# Nanobody substitutions against a STAS/SEC14 domain-containing protein

The target is a STAS/SEC14 domain-containing protein from the bacterial candidate phyla.

Target sequence: MPGSSVITYKGKRIVFNDFADATTEEIIATIKQAEELIRTQPPESVYIITDTSGNSMYNKEVAAAFKEFVAGNKPYVKMSVVIGLDRIKKVLYDAVILFSKRKNLITMNTLEEAKEFLAKQP

Starting nanobody, numbered sequentially along the chain: QVQLVESGGGLVQAGDSLRLSCAASGLIFSDYFMGWFRQAPGREREFVASIITTDYAQYGTDSVKGRFAISRDNAKNTMYLQMNSLKPEDTAVYYCAAFGLRGFINLELYWGQGTQVTVSS

Predicted starting complex, target first:
Amino acid sequence: MPGSSVITYKGKRIVFNDFADATTEEIIATIKQAEELIRTQPPESVYIITDTSGNSMYNKEVAAAFKEFVAGNKPYVKMSVVIGLDRIKKVLYDAVILFSKRKNLITMNTLEEAKEFLAKQP
Amino acid sequence: QVQLVESGGGLVQAGDSLRLSCAASGLIFSDYFMGWFRQAPGREREFVASIITTDYAQYGTDSVKGRFAISRDNAKNTMYLQMNSLKPEDTAVYYCAAFGLRGFINLELYWGQGTQVTVSS
């Protein structure tokens, strides 16, 4: 079910953004929820997991919303993990991340891997 | 309507070279990253190469690296894959892909129809 929430895993507060199989309206609503959870926190303090499972369609409205969402969250993010990418999209996503020289964004295969990774961060 | 059209495939002998082209329309070509994937019968589609800018390319395996060269000509809305020293294991349908991060989280991705490359021993 799409939505943004806080989970606590091994003492780490993680903002979990669930976009799995989300419609355009659900994505936009989840973005608004996530902004409230993220942008009220100290700079460079927020751990995020974003689940993109099942979302394969190009949508200009969604793309524009995500662009603004990411730009506005950037000062708050300490580490972000994207999950739910199929194998092909993961390769392409990782290439773009490497090109952009982003060090606080990675991709992983599963929610459990993402939670374990974030629990080990300082 | 975005269209990606591959060409340049064919039947060749081991050791030969081929140059694949991918002509793009319906998009602002310079706004997109480009890539090549391939799929052999009974196997999953695998990454071959991507080109982010004219000077920034990535390759899938060490076997491809050094034999294949990806390039792009933004003025012609065309991407290329130069394939040298072809081996029977390179036999596959080769697909052009255009991709980008519009909104960072949602990967925009378009595919071509594919072009067959067959390398006989």
């Amino acid at each position: 079910m799409p939505g943004s929430s806080v989970i606590t895993y091994k003492g780490k507060r993680i903002v979990f953004n669930d976009f799995a199989d989300a419609t355009t309206e659900e994505i936009i609503a989840t973005i608004k929820q996530a902004e409230e959870l993220i942008r009220t926190q100290p700079p460079e303090s927020v751990y995020i997991i974003t689940d993109t499972s099942g979302n394969s369609m190009y949508n200009k409205e969604v793309a524009a919303a995500f662009k603004e969402f990411v730009a506005g969250n950037k000062p708050y993010v300490k580490m972000s993990v994207v999950i739910g990418l199929d194998r092909i999209k993961k390769v392409l996503y990782d290439a773009v991340i490497l090109f952009s020289k982003r060090k606080n964004l990675i991709t992983m295969n599963t929610l459990e891997e993402a939670k374990e990774f974030l629990a080990k961060q300082p | 309507q975005v269209q990606l059209v591959e060409s340049g495939g064919g039947l060749v002998q081991a050791g030969d070279s081929l140059r694949l082209s991918c002509a793009a329309s319906g998009l602002i070509f310079s706004d997109y990253f480009m890539g090549w994937f391939r799929q052999a019968p009974g196997r999953e589609r695998e990454f071959v190469a991507s080109i982010i800018t004219t000077d920034y390319a990535q390759y899938g395996t060490d076997s491809v690296k050094g034999r294949f060269a990806i390039s792009r000509d933004n003025a012609k809305n065309t991407m290329y894959l130069q394939m040298n020293s072809l081996k029977p294991e390179d036999t596959a349908v080769y697909y052009c892909a255009a991709f980008g991060l519009r909104g960072f989280i949602n990967l925009e991705l378009y595919w071509g129809q594919g072009t067959q490359v067959t390398v006989s021993s």

All structures and binding outcomes here are computed predictions, and none comes from an assay.

## CDR3 and the target's helices

In the first candidate, N106G, predicted binding is about as strong as in the parent sequence, the best design so far. The nanobody's Asn106, in CDR3, rests against target Phe66, whereas glycine only grazes Phe66 and Tyr58. Binder Arg102 also loses its contact with target Tyr58. Asparagine apparently contributes little here, and the parent is kept.

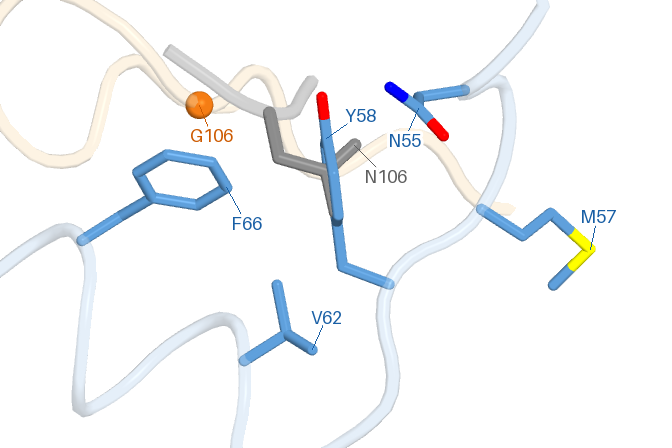
N106G beside target Met57, Tyr58, Val62 and Phe66, with the old side chain in gray, the new one in orange and target residues in blue. Each close-up shows one of several predicted models, with close polar atoms joined by dashes; the text goes by what most predictions agree on, which may be fewer bonds.

L101G presumably makes the binder inferior to the parent. Leu101 of CDR3 lies against target Tyr93 and Val96, and with glycine there the complex cannot be modelled reliably. Removing the side chain probably leaves that hydrophobic patch uncovered and loosens the loop.

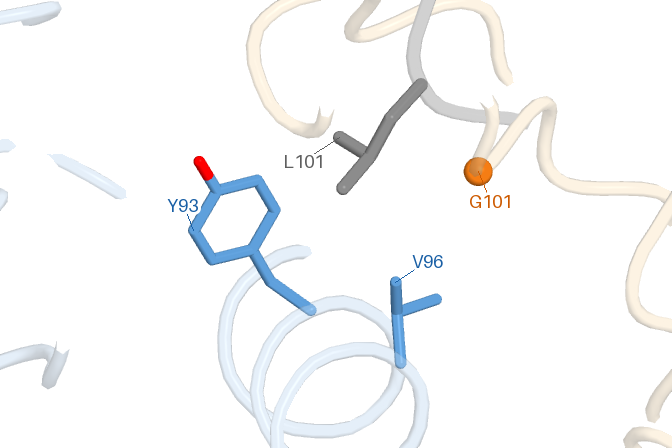
L101G with target Tyr93 and Val96.

As I read the prediction, L109P is a loss for binding. Leu109, late in CDR3, touches target Leu92, but the proline candidate has no dependable placement on the target. Proline shortens the hydrophobic reach, restricts the backbone and removes an amide hydrogen, any of which could be responsible.

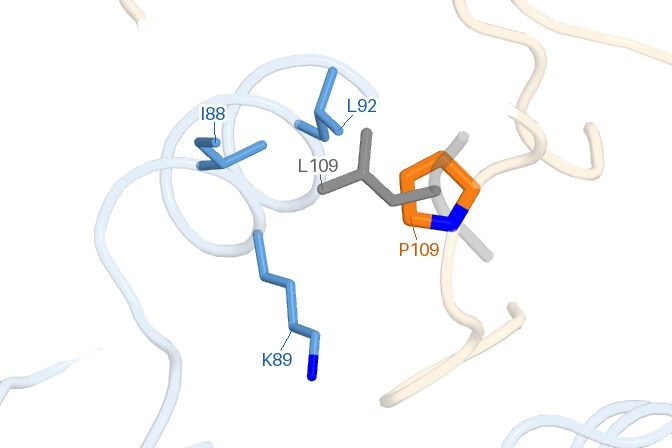
L109P with target Ile88, Lys89 and Leu92.

The expected effect on affinity of L101I together with Y110L is detrimental. In the parent's CDR3, Leu101 covers target Tyr93 and Val96, while Tyr110 only brushes target Tyr58. The candidate yields no trustworthy complex. Isoleucine branches closer to the backbone and may fit poorly, but the lost tyrosine ring could matter as well.

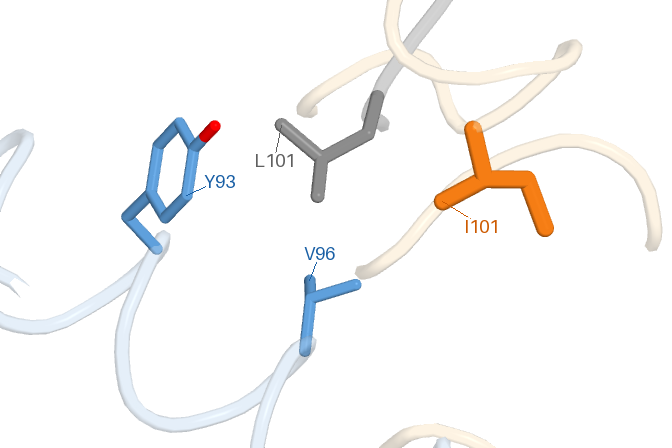
L101I with target Tyr93 and Val96, the variant laid onto the earlier design's pose.

With F99L and E108D, the modelled interaction is weaker than in the parent. The binder's Phe99 spans target Leu92 and Val96, and its Glu108 lies along target Tyr58. Both CDR3 substitutions keep the general chemistry while shortening the side chain, and the binding arrangement becomes uncertain. Lost reach is a plausible cause, though this pair cannot tell us at which position.

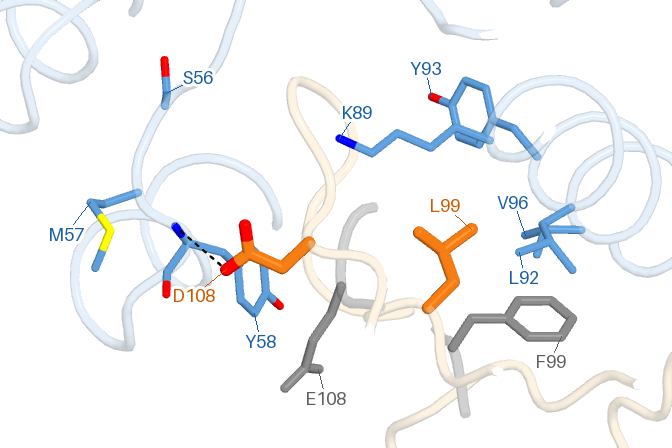
F99L and E108D with target residues including Tyr58, Leu92 and Val96.

G103L is predicted to leave the binder on par with the parent. Gly103 of CDR3 skims target Ala63, Phe66, Lys67 and Val70, whereas leucine makes only a glancing contact with target Val96. Meanwhile, binder Leu101, Phe104 and Asn106 lose touch with target Tyr93, Arg102 and Phe66, respectively. The loop seems to accommodate the bulk by rearranging, with no net benefit, so the starting design remains the parent.

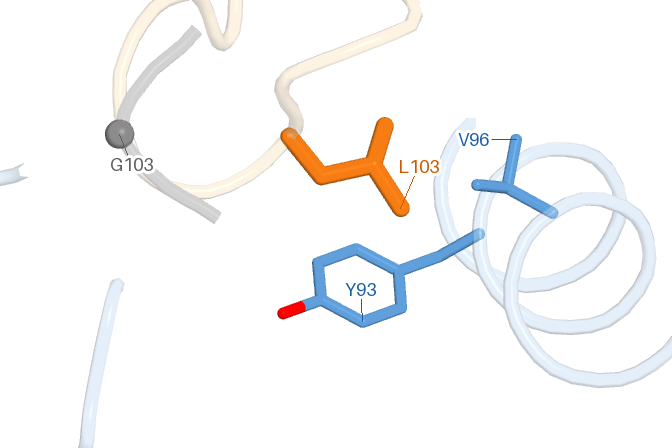
G103L with target Tyr93 and Val96, the old binder laid onto the new pose.

## The two flanks of CDR3

Going by the model, N106I is a large gain for binding. Where the binder's asparagine met only target Phe66, isoleucine engages both Phe66 and Met57. A branched hydrocarbon suits those nonpolar neighbours better than an amide, which is costly to bury without hydrogen-bond partners. Since glycine was neutral, the benefit probably comes from added hydrophobic contact more than from removing the amide. This candidate becomes the parent.

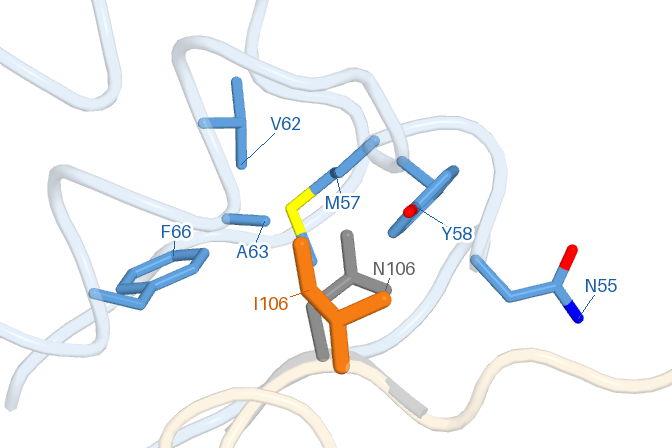
N106I with target Met57, Tyr58, Val62 and Phe66.

The predicted effect of L101W on affinity is strongly detrimental. The binder's tryptophan keeps the contact with target Val96 and reaches target Ser100, but gives up Tyr93. I infer that the broad, rigid ring cannot settle where leucine does, so extra hydrophobic area is no substitute for the right shape.

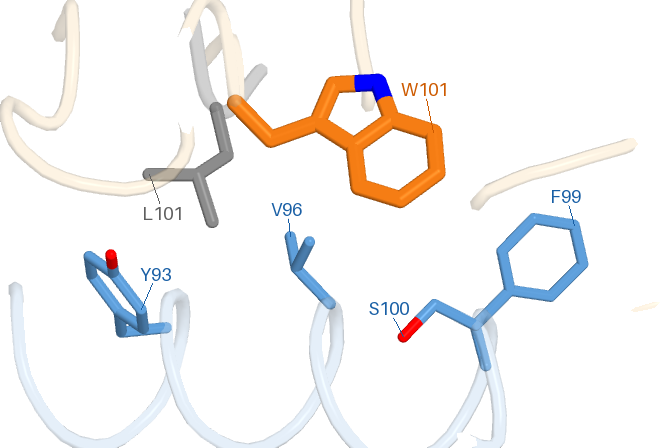
L101W with target Tyr93, Val96, Phe99 and Ser100.

## CDR2 and the base of CDR3

In the candidate carrying Y56L and L107D, computed binding is far weaker than in the parent. Tyr56 of CDR2 normally meets the target's Phe99, and Leu107 of CDR3 lies against target Lys89 and Leu92. No reliable complex emerges after the change. Aspartate might seem a good partner for lysine, but it would also put a charge beside Leu92. That is my suspicion, although the loss of the CDR2 ring may share the blame.

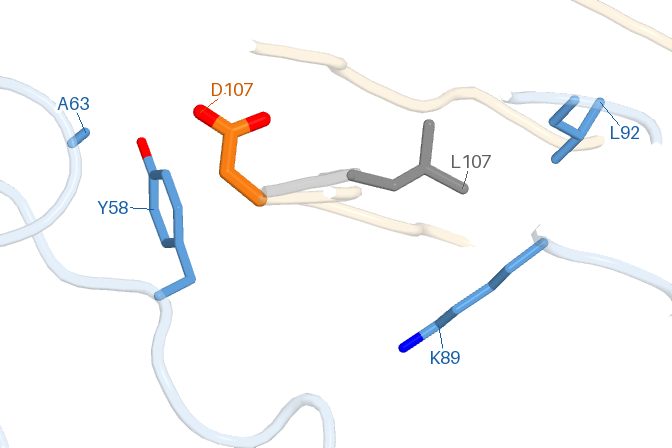
L107D with target Tyr58, Ala63, Lys89 and Leu92, the variant laid onto the earlier design's pose.

F99G presumably makes the binder far inferior to the parent. It removes the CDR3 ring that bridges target Leu92 and Val96, and the model no longer places the nanobody with any certainty. Those target residues lie one helical turn apart, and glycine offers nothing to cover them.

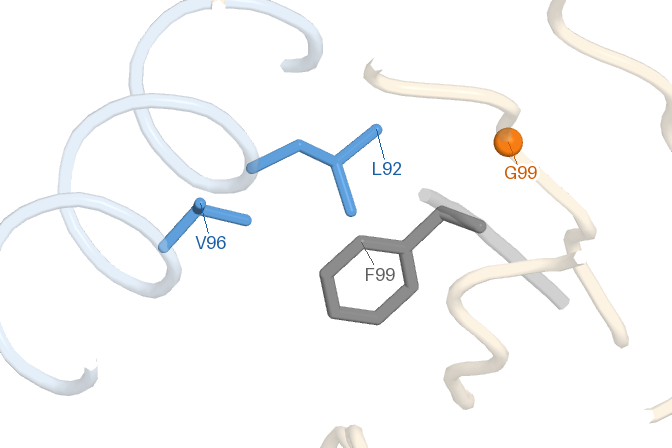
F99G with target Leu92 and Val96.

On my reading of the model, A57T with G100N is a gain for binding. Neither binder position, 57 in CDR2 or 100 in CDR3, holds a steady contact with the target before or after. Elsewhere, binder Arg102 recovers a contact with target Ala63 that it had in the starting design. The substitutions may help shape the loops, but the contacts do not really explain the gain, and neither can be credited alone. Both join N106I in the new parent.

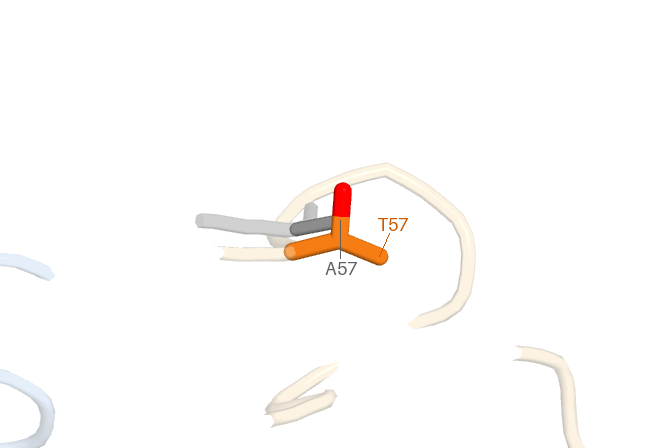
A57T, with no target residue close enough to be drawn.

The expected effect on affinity of F99L, this time alone, is severely detrimental. The binder's leucine still touches target Leu92 but no longer reaches Val96. Binder Phe104 picks up Val96, and binder Leu107 trades target Leu92 for Tyr93. Hydrophobicity alone seems insufficient at position 99, where the length and flat face of the ring may keep neighbouring residues in place.

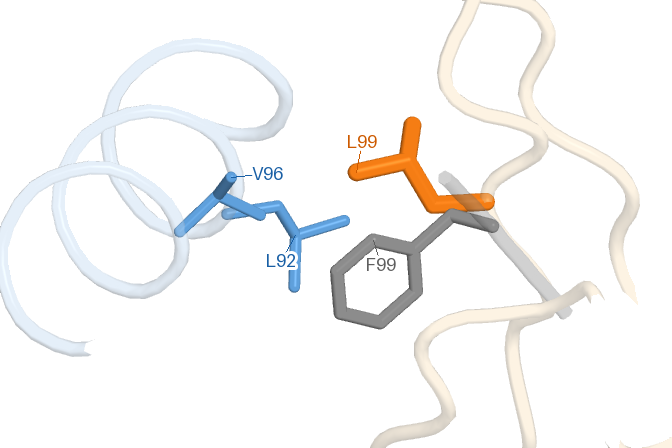
F99L with target Leu92 and Val96.

## CDR3 between target Phe66 and Val96

In the I106G candidate, predicted binding is weaker than in the parent. By now the binder's Ile106 nestles among target Tyr58, Val62 and Phe66, whereas glycine merely skims Phe66 and Tyr93. Binder Arg102 loses target Tyr58, and a new contact between binder Leu107 and target Tyr93 does not appear to compensate. Glycine could replace asparagine here but cannot replace isoleucine, which supports the value of a nonpolar side chain.

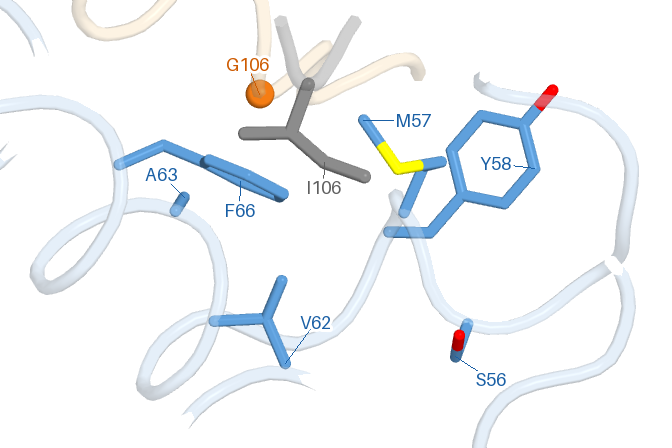
I106G with target Met57, Tyr58, Val62 and Phe66.

F99Y with I105S is expected to make the binder much inferior to the parent. The binder's Tyr99 preserves the contacts with target Leu92 and Val96. Its Ile105, however, touched target Phe66 and Phe69, and serine retains only Phe66. Binder Arg102 again lets go of target Tyr58. A small polar residue looks ill suited to those aromatic rings, though the added tyrosine hydroxyl could carry its own cost.

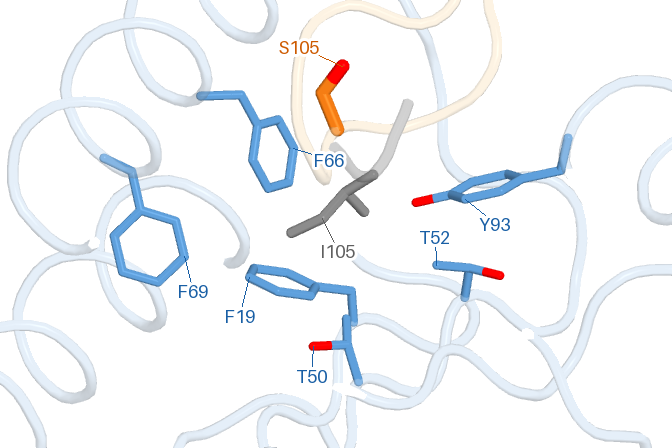
I105S with target residues including Phe66, Phe69 and Tyr93.

As I interpret the prediction, F99Y with G103E is a large loss for binding. Binder Tyr99 again reaches target Leu92 and Val96, but where Gly103 skimmed target Phe66, Lys67 and Val70, glutamate only brushes Val96.

The whole nanobody shifts. Its CDR1 residue Phe33 leaves target Val96 for Val91, Leu92 and Ala95, its framework Phe37 loses target Leu92, and its CDR2 residue Ile52 loses target Phe99. Since leucine was tolerated at binder position 103, charge is a likelier problem than bulk alone. Yet F99Y occurs in both of these candidates and may itself be harmful.

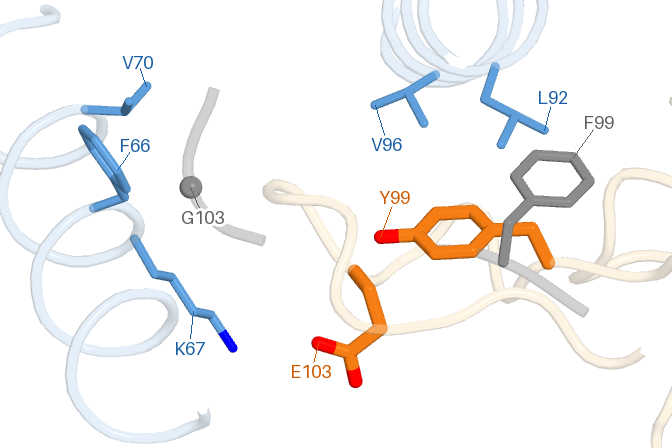
F99Y and G103E with target Phe66, Lys67, Val70, Leu92 and Val96.

The computed effect of L101R on affinity is strongly detrimental. Like tryptophan, arginine at this binder position keeps target Val96 and loses Tyr93, and it also brings a charge to a largely nonpolar patch. Together with the glycine result, this suggests that the site needs a side chain shaped to meet both target residues.

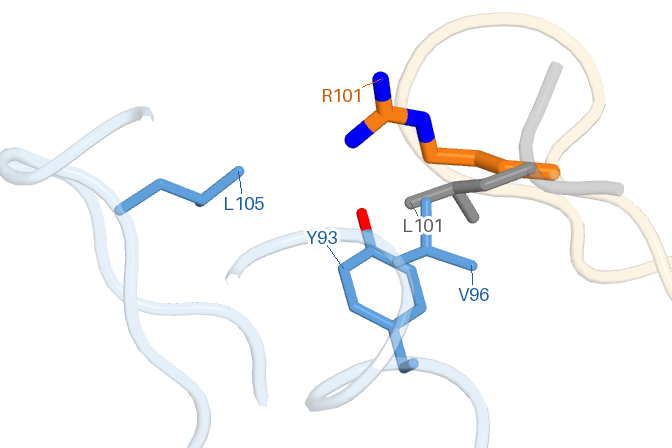
L101R with target Tyr93, Val96 and Leu105.

With F99A, modelled binding is far weaker than in the parent. The binder's alanine loses target Val96 and hardly reaches Leu92. Binder Phe33 gains target Leu92 and Ala95, and binder Ile106 gains target Lys89. However, binder Thr53 loses target Phe99, and binder Arg102 loses target Tyr58 and Ala63. Changes this widespread suggest that the ring at position 99 helps position the whole interface.

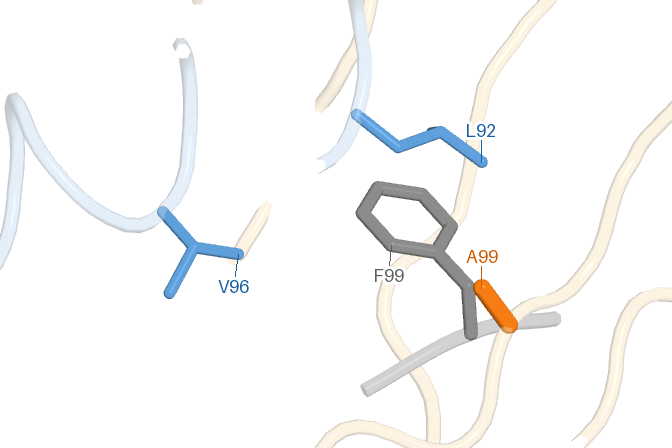
F99A with target Leu92 and Val96.

## CDR2 and target Phe99

Y56H presumably leaves the binder on par with the parent. Histidine in CDR2 lies against the target's Phe99 just as tyrosine does. A smaller aromatic ring appears sufficient for this contact but offers no advantage, and Tyr56 is kept.

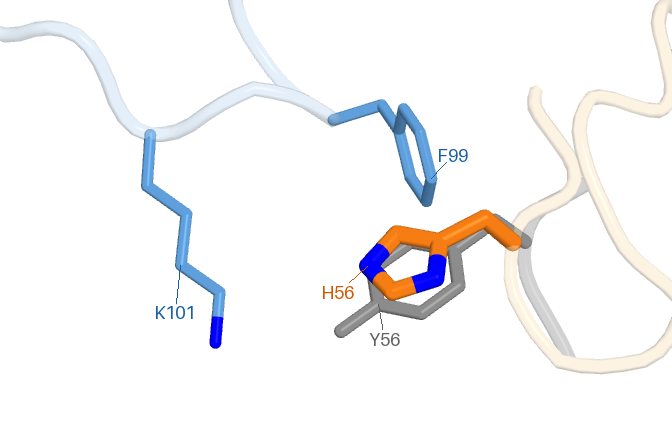
Y56H with target Phe99 and Lys101.

## The interface as a whole

The best design carries A57T, G100N and N106I. It is predicted to bind far better than the starting nanobody, and its interface is modelled with confidence.

Final sequence: QVQLVESGGGLVQAGDSLRLSCAASGLIFSDYFMGWFRQAPGREREFVASIITTDYTQYGTDSVKGRFAISRDNAKNTMYLQMNSLKPEDTAVYYCAAFNLRGFIILELYWGQGTQVTVSS

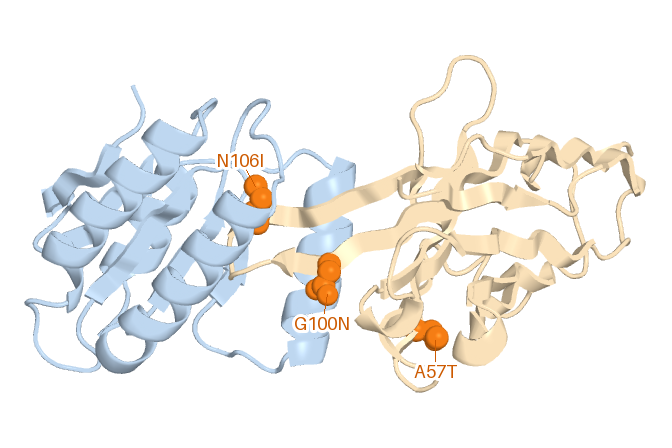
The final complex, with the target in pale blue, the binder in pale orange and the side chains that differ from the start as orange spheres.

The predictions favor a close hydrophobic fit along the target helix that presents Ile88, Leu92, Tyr93 and Val96. In the binder, that means phenylalanine at 99 to bridge target Leu92 and Val96, leucine at 101 to meet Tyr93 and Val96, and leucine at 109 against Leu92. Around target Phe66, they favor a branched nonpolar side chain at binder position 106, where isoleucine gives the clearest improvement. Ile105 and Leu107 also look worth keeping, although each was changed only as part of a pair. Tyrosine or histidine serves at binder position 56, and Thr57 and Asn100 are favored together for reasons that remain unclear.

Other modelled contacts were never tested in isolation. The binder's Phe33, Phe37, Arg45, Phe47 and Trp111 line the same helix, and its Glu44 forms a salt bridge with target Arg87. Binder Glu108 hydrogen-bonds to target Tyr58, and the backbone of binder Phe104 does so to target Tyr93.

The predictions argue against shrinking binder residue 99, putting glycine, tryptophan or arginine at 101, stripping the side chain from Ile106, or placing proline at 109. More tentatively, they disfavor tyrosine at 99, serine at 105 and acidic residues at 103 or 107.